Client: The target is a lipoprotein SmpA/OmlA domain-containing protein from Rhodospirillales: MAALPLLMAACAETPAPRHRPLAPELPAGGLVGLTGPELPLLLGTPALRRSEPPAEIWQYSARDCLLHVFLYLDEDVLSVRHADARDRRGKPVDVNACAGRVGAEAAARAAARGGA

The starting design is an 88-residue minibinder: SKLIKEMMEIAEIIANDKDISLKEIEELAKKLLEKLKKIDPDIASYLGEQAEKIKKEKSEKKQIDGYRAIARIILYKLKRIEKEEKAQ

Co-folded model of the target and the binder:
């Protein structure tokens, strides 16, 4: 009877990872002026990157919005010149709100991956 | 606070000093990330993982760009904390 199926393994964590990195917060001025190396740290990997010289367009999506970030080479580093955010029906929404949702979803995915 | 000001000084050097070497940047970034653990251990762990990826970049320029990006992100957080402390 010692075959305790009681691996309650209750000690086994249902993923409540202690380490829960939320994405770092956006600067107060929003996305403009952020660099290519900064964006993945804040927003995660873009879903798509298109080259339209002299610009690059990085596309991100969140559950309820799509974000397009327009980067131009400044000196020798890509920098955000402007961004556009729309809901899934194509209506404009607040860029910083959409970027925040994109970053939060990326951080949640990273945390789930690290916890697995 | 004193910790915040020390961290801001380190981060400003990493982000803005064009004459600093990669080795010096790596040393300062390590120091900065250790201090960040005292303020926000979750973000410090996340950015520490990103720093490990940056070390694997093939070009020194990309490594420097990556460390500067980390420093700037930490600066954004520190400036907001400092502003909130003054507003209190």
């Amino acid at each position: 009877m010692a075959a305790l199926p009681l691996l309650m393994a209750a000690c086994a964590e249902t993923p409540a990872p202690r380490h829960r990195p939320l994405a770092p917060e956006l600067p107060a001025g929003g996305l403009v002026g952020l660099t290519g190396p900064e964006l993945p740290l804040l927003l995660g990997t873009p879903a798509l990157r298109r080259s339209e010289p002299p610009a690059e367009i990085w596309q991100y999506s969140a559950r309820d919005c799509l974000l397009h970030v327009f980067l131009y080479l400044d000196e020798d580093v890509l920098s955000v010149r402007h961004a556009d955010a729309r809901d899934r029906r194509g209506k404009p929404v607040d860029v910083n709100a959409c970027a925040g949702r994109v970053g939060a979803e990326a951080a949640a995915r990273a945390a789930a991956r690290g916890g697995a | 606070s004193k910790l915040i000001k020390e961290m801001m000084e380190i981060a400003e050097i990493i982000a803005n000093d064009k004459d600093i070497s990669l080795k010096e940047i790596e040393e300062l970034a390590k120091k900065l990330l250790e201090k960040l653990k005292k303020i926000d251990p979750d973000i410090a762990s996340y950015l520490g993982e990103q720093a490990e990826k940056i070390k694997k970049e093939k070009s020194e320029k990309k490594q420097i760009d990556g460390y500067r990006a980390i420093a700037r992100i930490i600066l954004y957080k520190l400036k907001r904390i400092e502003k909130e402390e003054k507003a209190q």

Where do they meet?

Consultant: Binder helices 3 and 4 cover a proline-rich loop and a neighbouring helix of the target. On helix 3, I43 and Y46 rest on target P24, Y46 hydrogen-bonds to the backbone of target L41, and Q50 lies against that leucine. On helix 4, A69 meets target P37 and E38, and I73 meets target P24, L41 and L42. Binder R72 and Y76 engage target E38, while binder R80 pairs with target E25. All structures and outcomes here are computed predictions about the interface, not measurements.

Client: What do Q50E and K77R do in the first round?

Consultant: The pair is predicted to be helpful and becomes the reference, the best design so far, on which further substitutions are made. Binder E50 still lies against target L41, and R77 only grazes target E25. Elsewhere, binder D42 gains a salt bridge to target R20, and binder Y46 and L47 gain packing on target A23 and P24, so the benefit may be indirect.

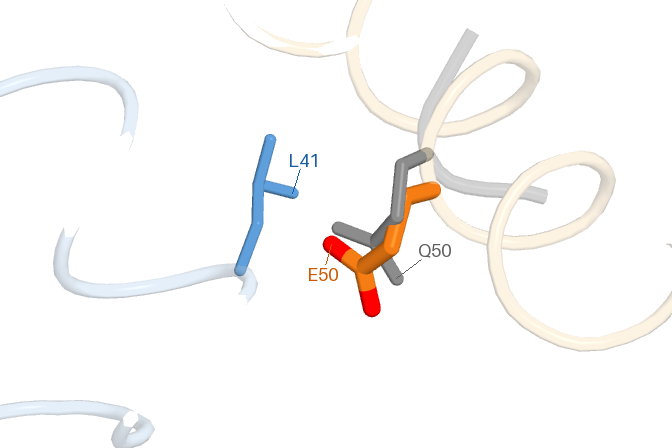
Q50E beside target L41, with the old side chain gray, the new one orange and target residues blue. Only one of the repeated predictions is pictured each time, with dashes for its possible hydrogen bonds; the text goes by what most predictions agree on, which may be fewer bonds.

Client: What about R72H with R77Y?

Consultant: They are predicted to be very harmful, and the reference stays. Binder R72 bridges to target E38 and hydrogen-bonds to the backbone of target G33. Histidine, shorter and mostly uncharged, probably cannot do both, but the variant cannot be placed reliably, so its contacts are unknown.

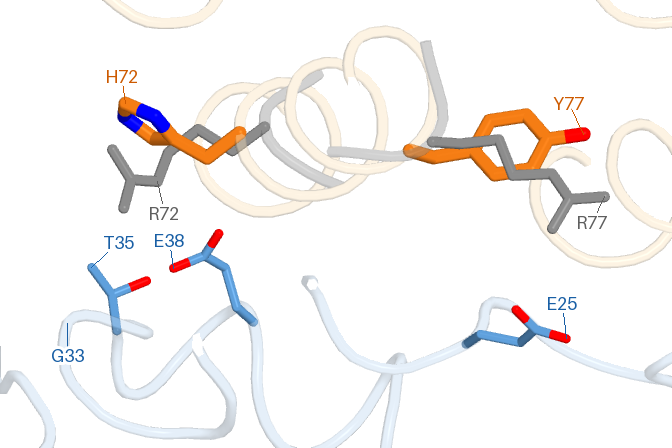
R72H and R77Y laid onto the earlier pose, near target E25, G33, T35 and E38.

Client: And I43L, D65K and K86E?

Consultant: This round is predicted to do great harm. Binder I43 touches target P21, A23 and P24, whereas leucine keeps only P24, and the contacts gained in the first round disappear. Binder K65 finds the backbone of target D76, and E86 makes no lasting contact. The contacts do not single out a cause.

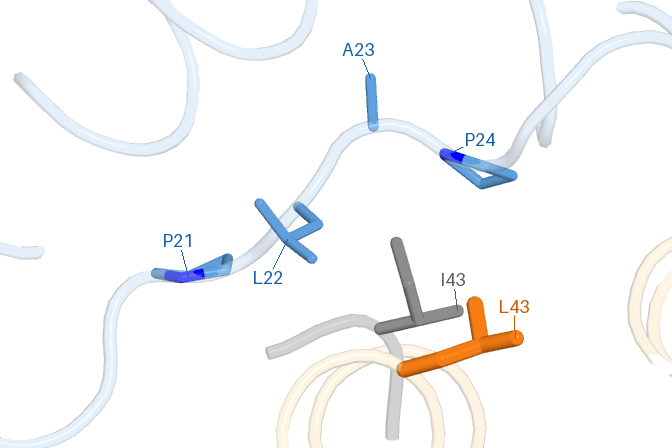
I43L beside target P21, L22, A23 and P24.

Client: How do I43H and E50A fare?

Consultant: Together they are predicted to be harmful. Binder H43 retains only target P24, and the small A50 hardly reaches target L41. Binder Y46 loses its packing on the loop, while target R20 loses its salt bridge and lies near the like charge of binder R77. Thinner packing and repulsion may both contribute.

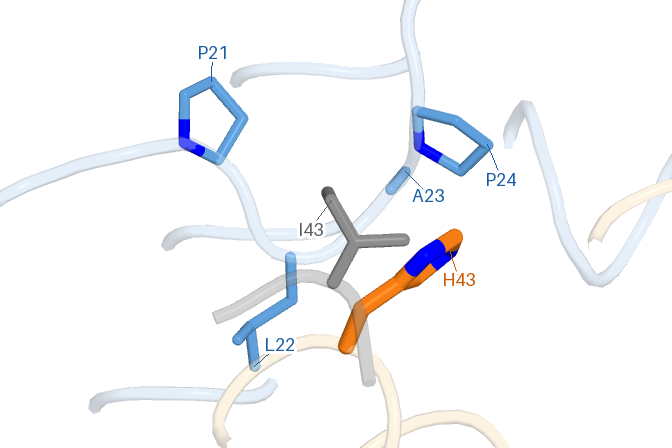
I43H beside the target stretch from P21 to P24.

Client: What happens with A69R and R72V?

Consultant: The predicted effect is strongly harmful. Binder V72 loses the arginine's hold on target G33 and E38. The new R69 takes over the salt bridge to E38, but the binder sits differently, which suggests that supplying the charge from another position is no substitute.

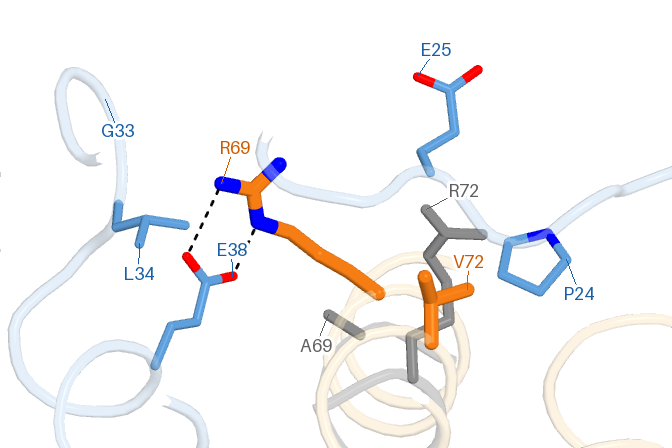
A69R and R72V near target G33, L34 and E38, with the old binder laid onto the new pose.

Client: Y46Q with D65V?

Consultant: That is predicted to be very harmful, leaving no trustworthy binding arrangement. In the reference, binder Y46 covers target A23 and P24 while bonding to the backbone of target L41, and binder D65 only brushes target P37. Aromatic rings stack well on prolines, so losing the ring is a plausible cause, though the valine may matter too.

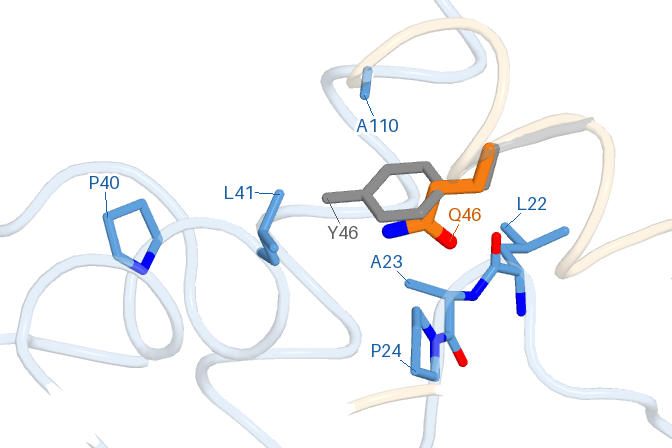
Y46Q laid onto the earlier pose, near target A23, P24, P40 and L41.

Client: And D65V with Y76F?

Consultant: These are also predicted to be severely harmful, and the binder's placement is again uncertain. Binder Y76 rests on target P27, L34 and E38, and phenylalanine lacks the hydroxyl that bonds to E38. However, this round shares D65V with the previous one, so the valine could account for both results.

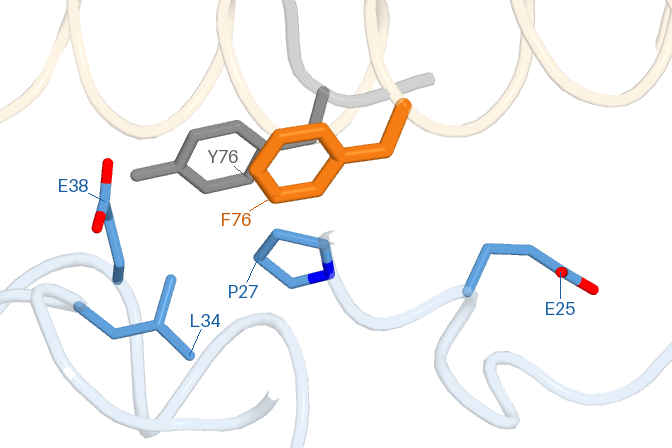
Y76F among target E25, P27, L34 and E38.

Client: What do E50D and A69S do?

Consultant: They are predicted to be highly harmful, with no dependable pose to inspect. Aspartate shortens the binder side chain that lies on target L41, and serine adds a hydroxyl where binder A69 meets target P37 and E38. Either might disturb a close fit.

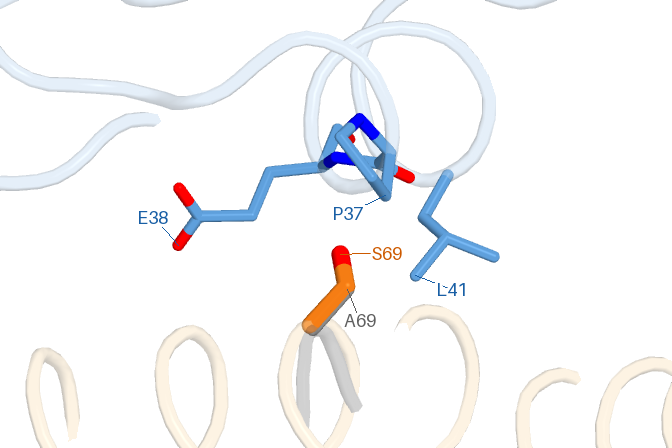
A69S laid onto the earlier pose, near target P37, E38 and L41.

Client: How about L47F, D65P and R77G?

Consultant: The prediction is that they are very harmful. The binder shifts: F47 leaves target P24 and just skims target L41, P65 meets target V77, and G77 scarcely reaches target L22. Binder Y46 also comes off the loop. Proline and glycine both tend to destabilize helices, so helix 4 may suffer.

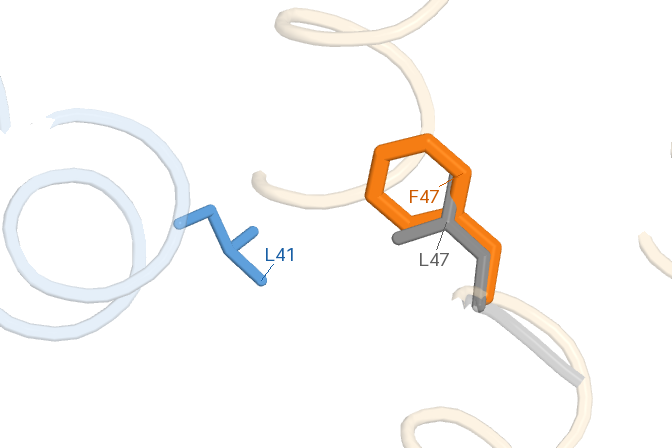
L47F near target L41, with the old binder laid onto the new pose.

Client: What of D42L and E50R?

Consultant: A large harmful effect is predicted, and no pose is convincing. Leucine cannot keep the salt bridge from binder D42 to target R20, and binder R50 reverses the charge beside target L41. Their shares of the loss cannot be separated.

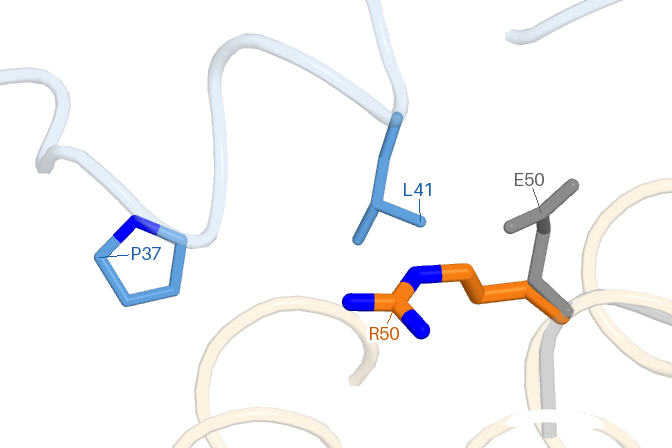
E50R laid onto the earlier pose, near target P37 and L41.

Client: And E50Q with R80P?

Consultant: This pair is predicted to be very harmful. Binder Q50 still rests on target L41, but P80 gives up the salt bridge to target E25, and some helix 3 packing on the loop goes too. The proline is the likelier culprit, since it removes a charge and can distort the helix.

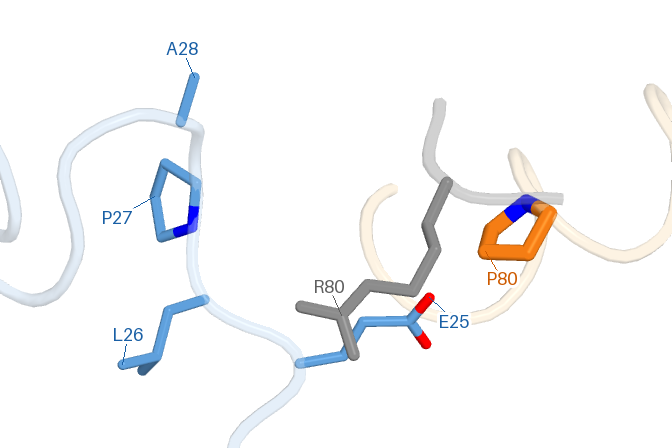
R80P beside target E25, L26, P27 and A28.

Client: What comes of I43L, I54T and Q63A?

Consultant: They are predicted to be helpful, and all three enter the reference. Binder L43 keeps only target P24, while T54 and A63, like their predecessors, have no stable target contact. Binder K18 gains a salt bridge to target E75, and R80 settles against target E25, though some packing is lost elsewhere. The contacts do not clearly explain the gain. I43L also appears in a harmful round, so its companions seem to decide the result.

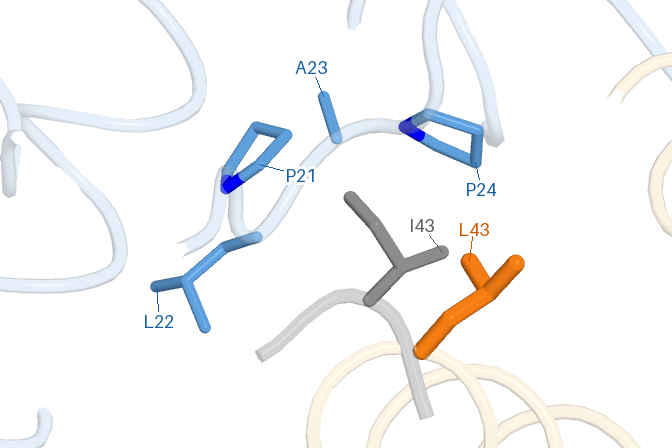
I43L against the target loop from P21 to P24.

Client: How do S45E and R80K compare with that reference?

Consultant: They are predicted to be harmful. Binder E45 makes only a glancing contact with target R18, and K80 preserves both the packing and the salt bridge with target E25. The contacts leave this loss unexplained.

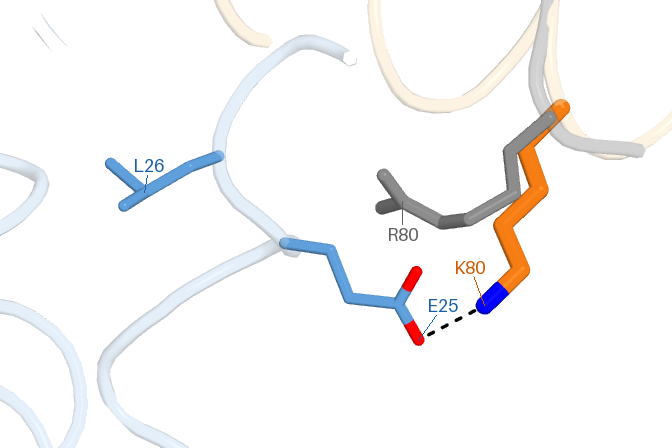
R80K beside target E25 and L26.

Client: And D65Q, I73V and R80K?

Consultant: This set is predicted to be harmful too. Binder Q65 gains contacts with target D76 and V77, and V73 touches target P24 as well as L41 and L42. However, binder K80 has no salt bridge to target E25 here, and binder K18 and K61 lose their links to target E75 and D76. Those polar losses may outweigh the gains.

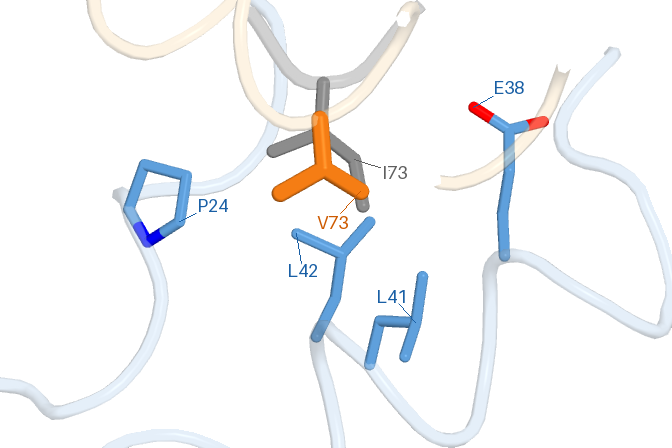
I73V among target P24, E38, L41 and L42.

Client: What about L47M with Y76R?

Consultant: The combination is predicted to be helpful and is carried forward. Binder position 47 has no lasting target contact before or after. Binder R76 stays on target P27, lets go of target L34, and replaces the hydrogen bond to target E38 with a salt bridge. Charge pairing in this acidic patch plausibly explains the gain, though M47 could contribute.

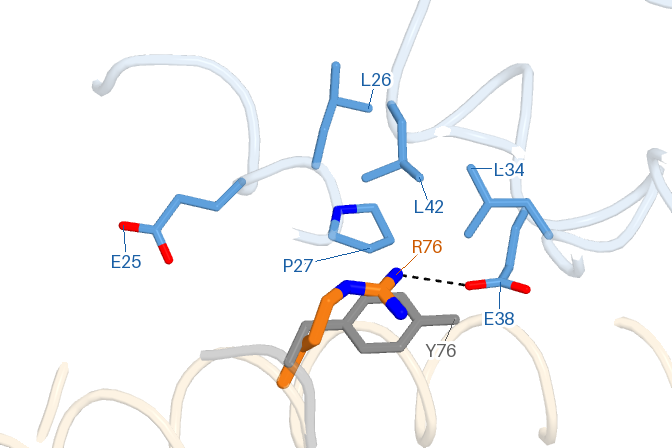
Y76R among target E25, P27, L34 and E38.

Client: How do D42Q and A69W do?

Consultant: The predicted outcome is harmful. Binder Q42 gains contacts with target R20, L22 and L41, while W69 keeps target P37 but trades target E38 for D76. These contacts belong to a different pose, suggesting that tryptophan is too bulky for the space alanine fills.

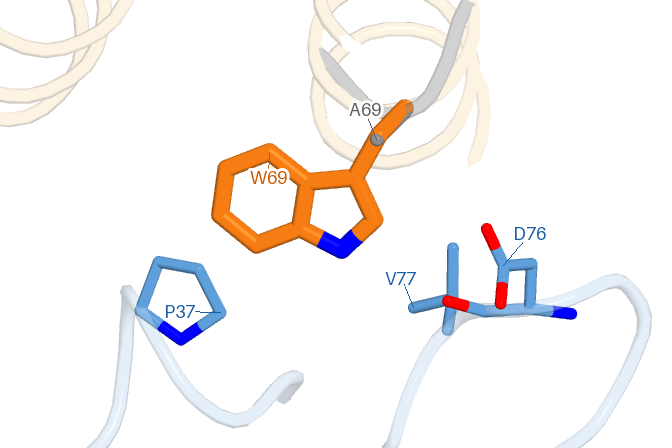
A69W near target P37, D76 and V77, with the old binder laid onto the new pose.

Client: And D65M with A69R?

Consultant: They are predicted to be strongly harmful, and the binder has no reliable placement. In the reference, binder D65 only skirts target P37, D76 and V77, while A69 sits against target P37 and E38. Crowding by arginine is a reasonable guess, but methionine is not cleared.

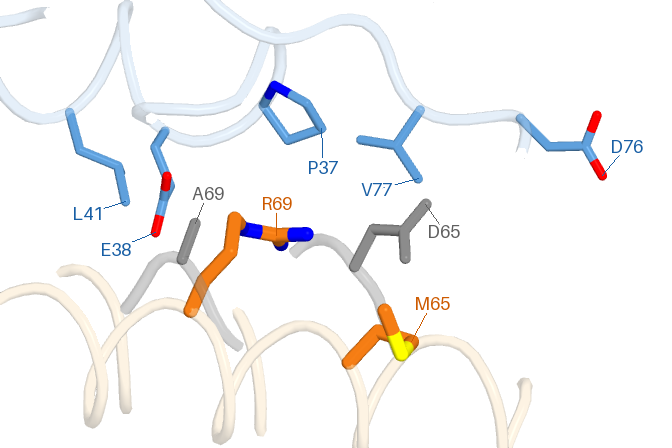
A69R and D65M near target P37, E38, L41, D76 and V77.

Client: Which design comes out best overall?

Consultant: The one carrying I43L, L47M, Q50E, I54T, Q63A, Y76R and K77R. It is predicted to be far better than the start, with a confidently modelled interface. Its sequence is: SKLIKEMMEIAEIIANDKDISLKEIEELAKKLLEKLKKIDPDLASYMGEEAEKTKKEKSEKKAIDGYRAIARIILRRLKRIEKEEKAQ

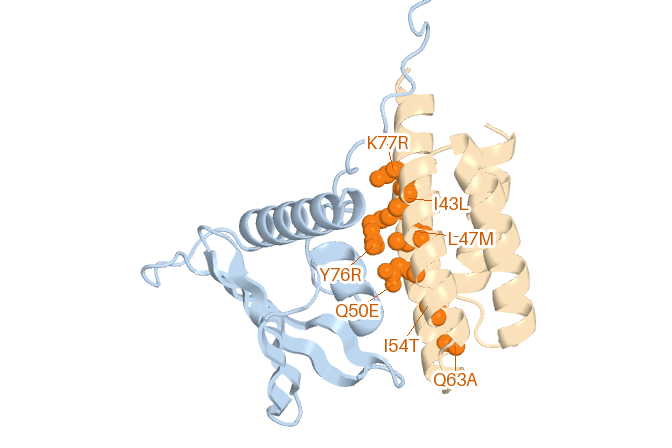
The final complex, with the target pale blue, the binder pale orange and side chains that differ from the start as orange spheres.

Client: So what does this target want from a binder?

Consultant: The predictions favor a hydrophobic centre edged with arginines, although no substitution is tested alone, so each preference is an inference. In the centre, aliphatic side chains at binder 43 and 73 cover target P24, with I73 also reaching target L41 and L42. Binder Y46 supplies a ring for P24 and a hydrogen bond to the L41 backbone, binder E50 lies along L41, and a small alanine at binder 69 fits against target P37 and E38.

At the edge, binder R72 and R76 pair with target E38, and binder R77 and R80 with target E25. Binder R72 and K61 also hydrogen-bond to the target backbone at G33 and D76 respectively.

The predictions disfavor combinations that enlarge binder A69, replace Y46, E50, R72 or R80, or put proline or glycine in helix 4. Every round that changes binder D65 also loses, despite its faint contact. Be wary of new contacts that come at the price of moving the binder.